The target was a DUF262 domain-containing protein from Gammaproteobacteria.

Target sequence: MIKSFSFDNDYEEDFEFSSEDAFSKITSYSISYNIATLIDLIQRQELELEPEFQRNFVWDKRTASLFIDSLLIGFPTPNLFFGRNSAREDFIVIDGLQRLKTIYFFVTEQFSNGNDFRLVGLDGRSWDGKSYKDLPLNLQRRLMNSMQNATIIDDIDFNPEIVHELFYRINTGGIPLTNQEVRNCVYTGSFNSVLHRLNTYPAWRDLLGSGPHIRLADIELILRIMALIDGYEDYRPPMSRFLSYYQSINRDEEMRENVQLFQQVCDLLVSELESDSFRSKGVIKRNLLETVFVALGICIKRGYNTFDVRDGVSKFSAIIEDNGRLRSATTSTAVVRERIDIALDVFRG

Starting minibinder sequence: MEELSDEELVEEAEDIAFGEVEEAEEGFLLLLDLEPENFIKNFREVLKRLLEEGNYEKVKVFFDVIVDEGLSRYFKEEYKEYKKKV

Co-folded model of the target and the binder:
Amino acid sequence: MIKSFSFDNDYEEDFEFSSEDAFSKITSYSISYNIATLIDLIQRQELELEPEFQRNFVWDKRTASLFIDSLLIGFPTPNLFFGRNSAREDFIVIDGLQRLKTIYFFVTEQFSNGNDFRLVGLDGRSWDGKSYKDLPLNLQRRLMNSMQNATIIDDIDFNPEIVHELFYRINTGGIPLTNQEVRNCVYTGSFNSVLHRLNTYPAWRDLLGSGPHIRLADIELILRIMALIDGYEDYRPPMSRFLSYYQSINRDEEMRENVQLFQQVCDLLVSELESDSFRSKGVIKRNLLETVFVALGICIKRGYNTFDVRDGVSKFSAIIEDNGRLRSATTSTAVVRERIDIALDVFRG
Amino acid sequence: MEELSDEELVEEAEDIAFGEVEEAEEGFLLLLDLEPENFIKNFREVLKRLLEEGNYEKVKVFFDVIVDEGLSRYFKEEYKEYKKKV
């Protein structure tokens, strides 16, 4: 049955927006930084490379070595692009992340996974094969004094839509950012740390059956669960805006009660269900897990404790199986609320 | 119990994305994670083929996910083609 035409109303705005109006008030300026200053900004967390659970992907060693070679010989390098967060007085990297990581890991000798960073593939260079500490002092100083030009995009109200547009236009890596990757950069603070910490909780990893997700989809699922437990009755699409609001207003919160509840539901689900209850062919059933988790969290929060988890999940799964609309239209107001209401009725008896 | 290789995970993600409509979004998200470097280009071709086959239900589900993932900027032309046909 075709039932979800209400989705199309919101999409018109998402596909027909005018980028000219969004950027008519953006200002920019240029700064030259030496490497020493860039490293200091990174170490003081004023220039955010990636949060603590970020992907450790770095250029292969040959590409990274060629970049360091360019710095040492004074060969032109591409401009860096940073966005300035006026409220926090810090920067995010719009373009040049791998270059900055290369600089940082080479100079500080803290390569990903603890391996030594030695230059490779630089035939004819006296610095081929050397780590930073093995370079003669004059080359160490030449590197630290090398200049990098950066364009700063200023006067940004750091909202996710503007950040997505800046990355779309400027970032040369070709890999689009997910919404949670954007939130991870924009909404730094105590709550973001909480999300990353919950993502390592053993029962949570057992439910997902996988290691930490490179694109932060697992963290986004935690955020969705917490936001819907607190306010599914107020949910309005798009989900990305709902989640961004929730993370932004709780940015500096420890979320202690929410953390305790999240862990309690994790433990309950692991203890009562088979290890693969929320997976099919190795792929997580995110909507099923989300809705069951949210419903149990709400039940516990409201003081209900007489439910049978296994029976409830079985009944809820059967109801959803009989109604494809509830499976396939994950973000509409009616479907999100209806799934949760059905699950609540199932678990309350 | 058995862990799948990366290649087997891609095959499963494709099977899920292009099989049942109800699970298509999970397959989409996994493909975005497993095949990130050329995802936009490859998925544009997928949308084009689905539109030619008249599978508008699956295309709609993928646009739902595209919007929720903040990817709409990458698929403006494909959305215009979809609207012409529906």

All structures, and the effect of every change on binding, were computed rather than measured.

The first variant combined L32→Y in the binder's second helix with F63→Y in its fourth. L32 had only grazed the target's P176, T178 and R215, while F63 lay against the target's F15. The predicted affinity conferred by the pair roughly equalled that of the starting design. Y32 settled against the target's T178 and Y63 kept the contact with F15, suggesting that the tyrosines fitted but together added little. Neither was retained.

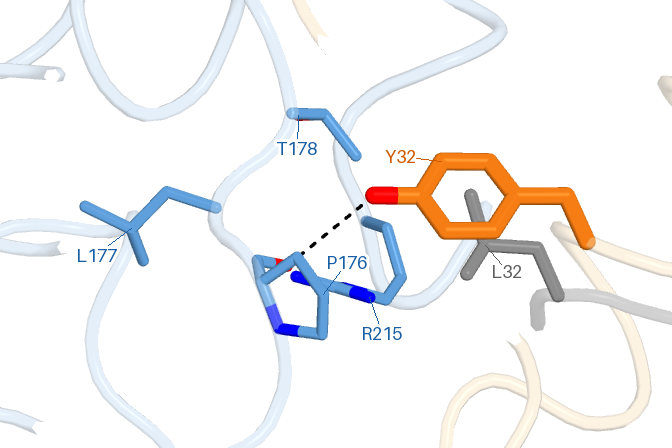
L32→Y, with the old side chain in gray, the new one in orange and target residues P176, L177, T178 and R215 in blue. Each close-up shows one of several predicted models, with close polar atoms joined by dashes; the discussion ignores those that don't recur across predictions.

The change E69→Q, in the fourth helix, replaced a glutamate that sat close to the target's E220. This variant behaved in the predictions as an improved binder and became the best design so far. Q69 hydrogen-bonded to E220, and its backbone bonded to that of the target's N179. A neutral amide of similar size probably turned repulsion between two acids into a favorable pairing.

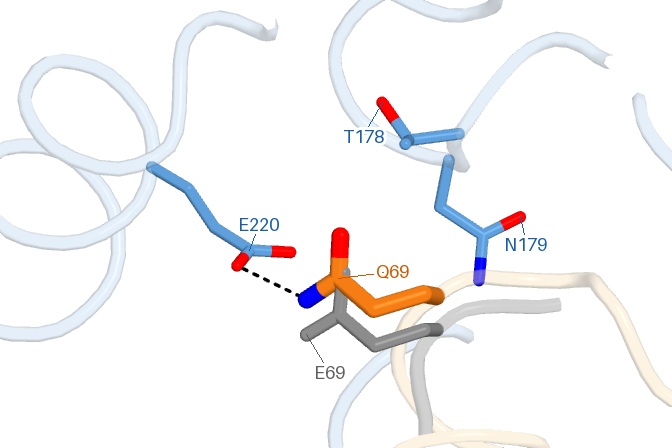
E69→Q beside target residues T178, N179 and E220.

In the fifth helix, L71→F replaced a leucine that scarcely reached the target's loop residues P176 and L177. With this change, affinity was predicted to increase, and F71 was carried forward with Q69. The ring rested against the target's P176, L177 and T178, so its broad, flat face plausibly covered a surface that leucine could not.

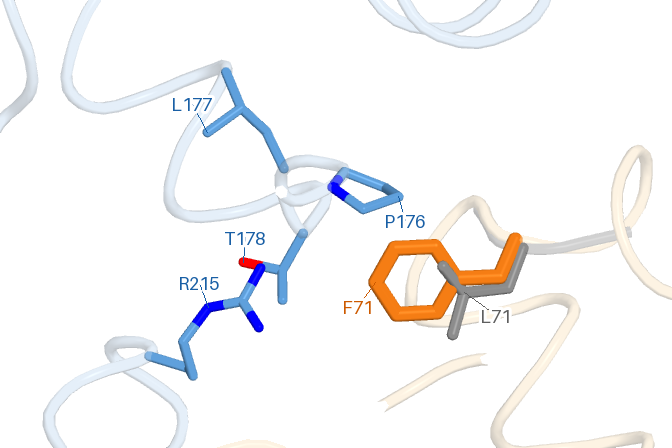
L71→F with target residues P176, L177, T178 and R215.

The next variant paired I16→L in the first helix, where isoleucine contacted the target's V283, with F71→L, which removed the ring from the target's P176–T178 loop. Modelled binding worsened, and both changes were discarded. L16 still met V283, but L71 retained only P176. The reduced loop coverage probably contributed, in keeping with the preceding variant, although the pair did not separate the two effects.

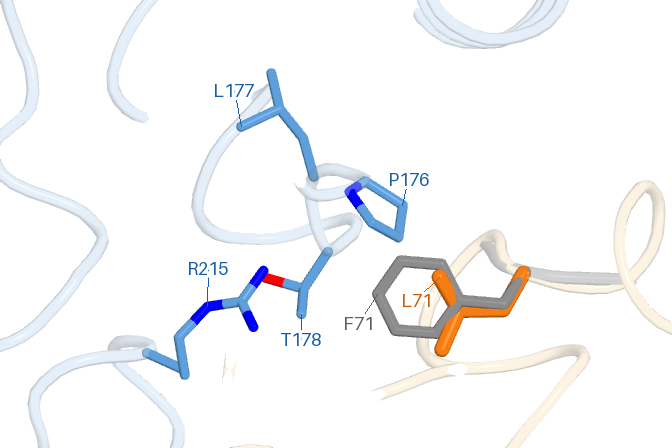
F71→L with target residues P176, L177, T178 and R215.

E37→N was evaluated together with F71→T. The binder's loop residue E37 had brushed the target's V58 and I175, while F71 covered the target's P176–T178. This binder was predicted to bind far more weakly than the best design so far. N37 gained firmer contact with I175, but T71 hardly reached P176, and the binder's R73 lost contacts with the target's E165 and Y168. Small, polar threonine was probably a poor substitute for the ring, though a contribution from N37 could not be excluded.

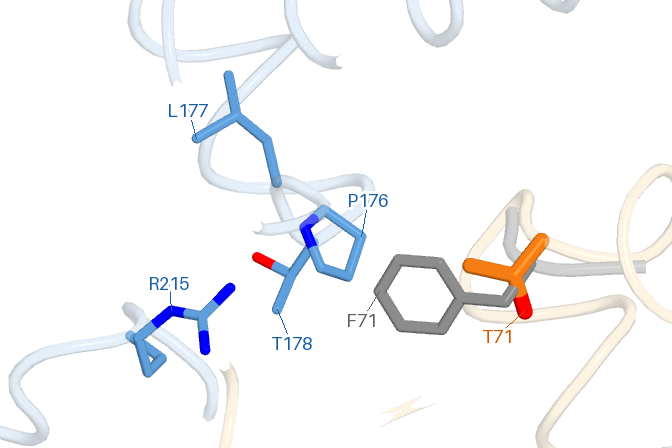
F71→T with target residues P176, L177, T178 and R215.

L29→A shortened a second-helix side chain that leaned on the target's R286, while K60→H replaced a fourth-helix lysine in marginal contact with the target's F7 and T330. The computed affinity of this pair trailed that of the best design so far. H60 met the target's F5 and F7, but A29 nearly lost R286. Leucine's nonpolar contact with the arginine may have been worth more than the new ring contacts, but neither change was tested alone.

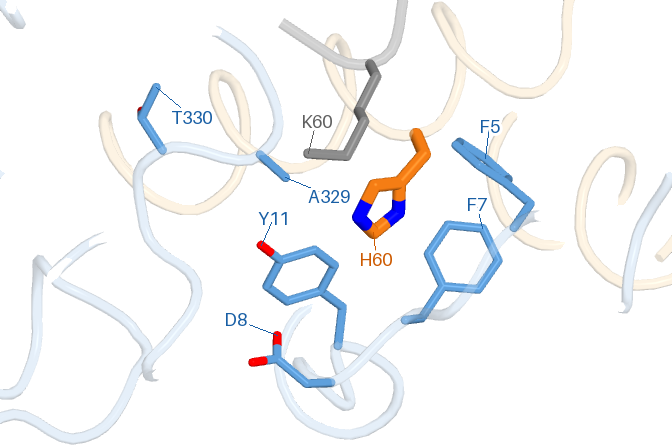
K60→H among target residues F5, F7, D8, Y11, A329 and T330.

Another variant joined D33→M in the second helix with V67→I in the fourth. D33 had touched the target's H213 and I214 and hydrogen-bonded to the backbone of I214 and R215; V67 sat against the target's Y11, D14 and F15. The variant was modelled as a compromised binder and was set aside. M33 contacted the target's T178, I214, R215 and A217 without those hydrogen bonds, while I67 kept valine's partners. Nonpolar contact may not have replaced a carboxylate's hold on the loop backbone, although the bulkier I67 could also have been responsible.

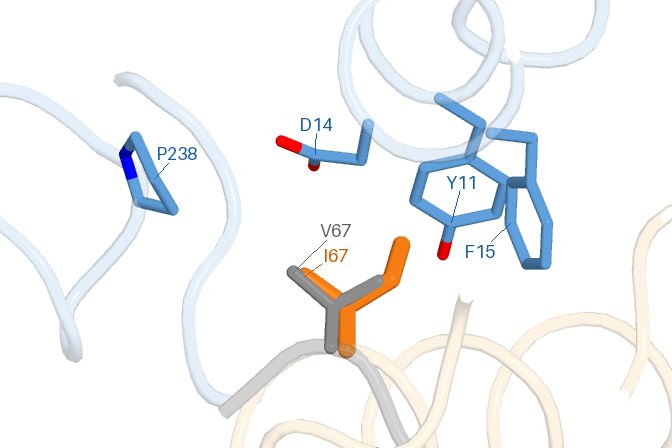
V67→I with target residues Y11, D14, F15 and P238.

I16→L was then made alone, at the first-helix position facing the target's V283. Affinity was expected to decrease, so isoleucine stayed. L16 still contacted V283, leaving no local explanation for the result. Elsewhere, the binder's D64 and K76 lost the target's T330 and F15 respectively, perhaps reflecting a small shift in how the binder sat.

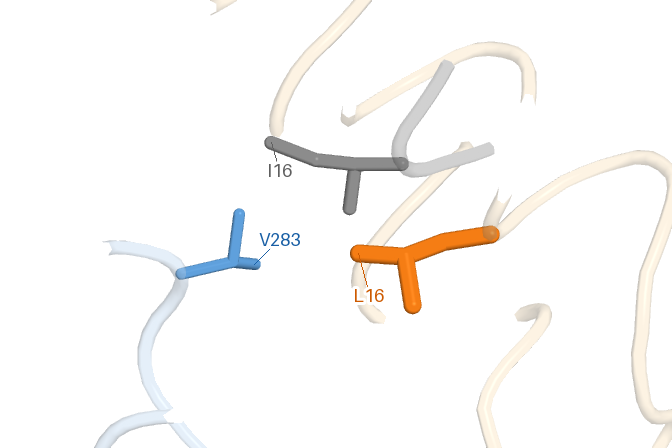
I16→L beside target residue V283.

The second-helix change E26→F replaced a glutamate that lay along the target's V283, I284 and R286 and formed a salt bridge with R286. Predicted binding worsened relative to the best design so far. F26 kept the same neighbors but could not pair with the arginine's charge, which suggested that this site rewarded an acid more than hydrophobic bulk.

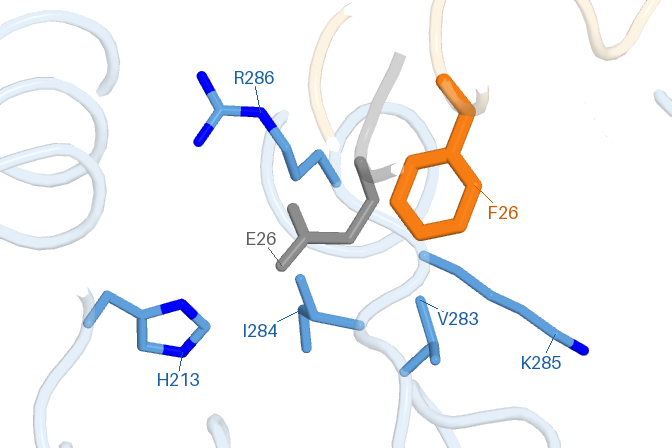
E26→F with target residues H213, V283, I284, K285 and R286.

F71→I was evaluated next, exchanging the ring on the target's P176–T178 loop for a branched aliphatic side chain. This binder was computed to bind far more weakly than the best design so far. I71 made only glancing contact with the target's P176 and L177. Taken with the leucine and threonine variants, this implied that hydrophobicity alone was insufficient and that the reach and flatness of the ring mattered.

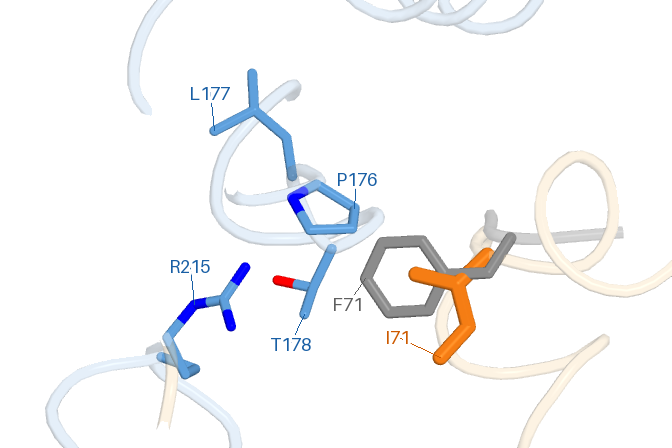
F71→I with target residues P176, L177, T178 and R215.

F39→S in the third helix was combined with Y82→F in the fifth. F39 had rested on the target's P176, and Y82 had only skimmed the target's F5. The predicted affinity conferred by these changes exceeded that of the best design so far, and both were carried forward. S39 hydrogen-bonded to the target's R215, while F82 nestled against the target's F5 and F7. Serine offered the arginine a polar partner, and losing the tyrosine hydroxyl may have suited the aromatic patch, but the gain could not be assigned to either alone.

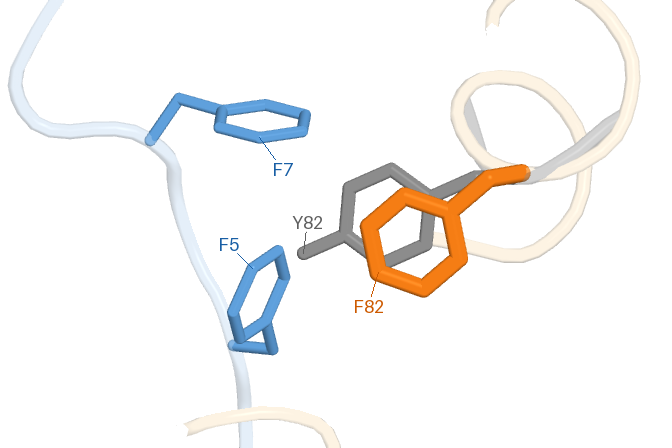
Y82→F beside target residues F5 and F7.

At the binder's C-terminus, V86→Y replaced a valine in contact with the target's F5. The variant behaved in the predictions as roughly equivalent to the best design so far and was not adopted. Y86 only grazed F5, suggesting that this terminal contact contributed little.

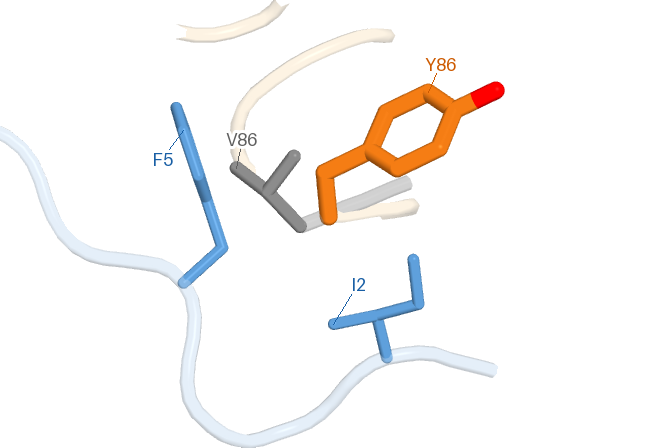
V86→Y beside target residues I2 and F5.

I16→Y was paired with Y79→R in the fifth helix. I16 had contacted the target's V283, and Y79 lay among the target's F7, Y11 and F15. Affinity was predicted to stay about the same, and neither change was kept. Y16 retained V283 and added a hydrogen bond to the backbone of the target's K281, whereas R79 found no stable partner. A gain at one site may have offset a loss at the other, or both may have mattered little.

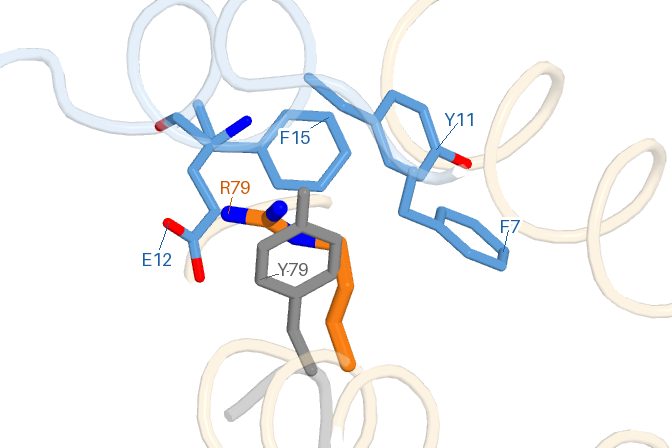
Y79→R with target residues F7, Y11, E12 and F15.

E23→D and E25→G altered the second helix together. E23 had hydrogen-bonded to the target's S280 and touched V283, while E25 formed a salt bridge with the target's R286. Modelled binding worsened against the best design so far. D23 kept V283 and exchanged its hydrogen bond for a salt bridge with the target's K285, but G25 made no lasting contact. The lost polar pairings and glycine's tendency to destabilize helices were plausible causes that this variant could not distinguish.

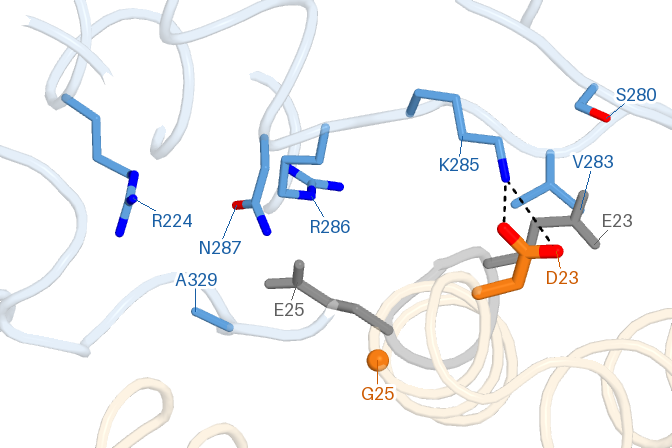
E23→D and E25→G with target residues including S280, V283, K285 and R286.

The best design overall carried F39→S, E69→Q, L71→F and Y82→F. It was predicted to bind far better than the starting design, and its interface was modelled with confidence.

Final sequence: MEELSDEELVEEAEDIAFGEVEEAEEGFLLLLDLEPENSIKNFREVLKRLLEEGNYEKVKVFFDVIVDQGFSRYFKEEYKEFKKKV

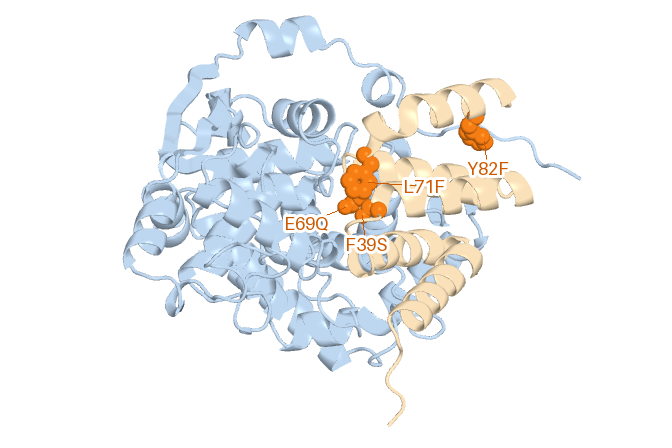
The whole final complex, with the target in pale blue, the binder in pale orange and the side chains that differ from the start as orange spheres.

The predictions most clearly favored phenylalanine at binder position 71, spread over the target's P176–T178 loop, and a neutral hydrogen-bonding amide at position 69, opposite the target's E220. They also favored the binder's E26, paired with the target's R286, and isoleucine over leucine at position 16. Evidence from paired changes supported a small polar residue at binder position 39, near the target's R215, together with phenylalanine at 82, against the target's F5 and F7. With similar uncertainty, it supported keeping the binder's E23, E25 and L29 along the target's S280–R286 stretch, D33 on the backbone of the target's I214 and R215, and V67 against the target's Y11 and F15. The predictions disfavored an acid beside the target's E220, smaller nonaromatic residues at binder position 71, and trading a salt bridge to the target's R286 for hydrophobic bulk.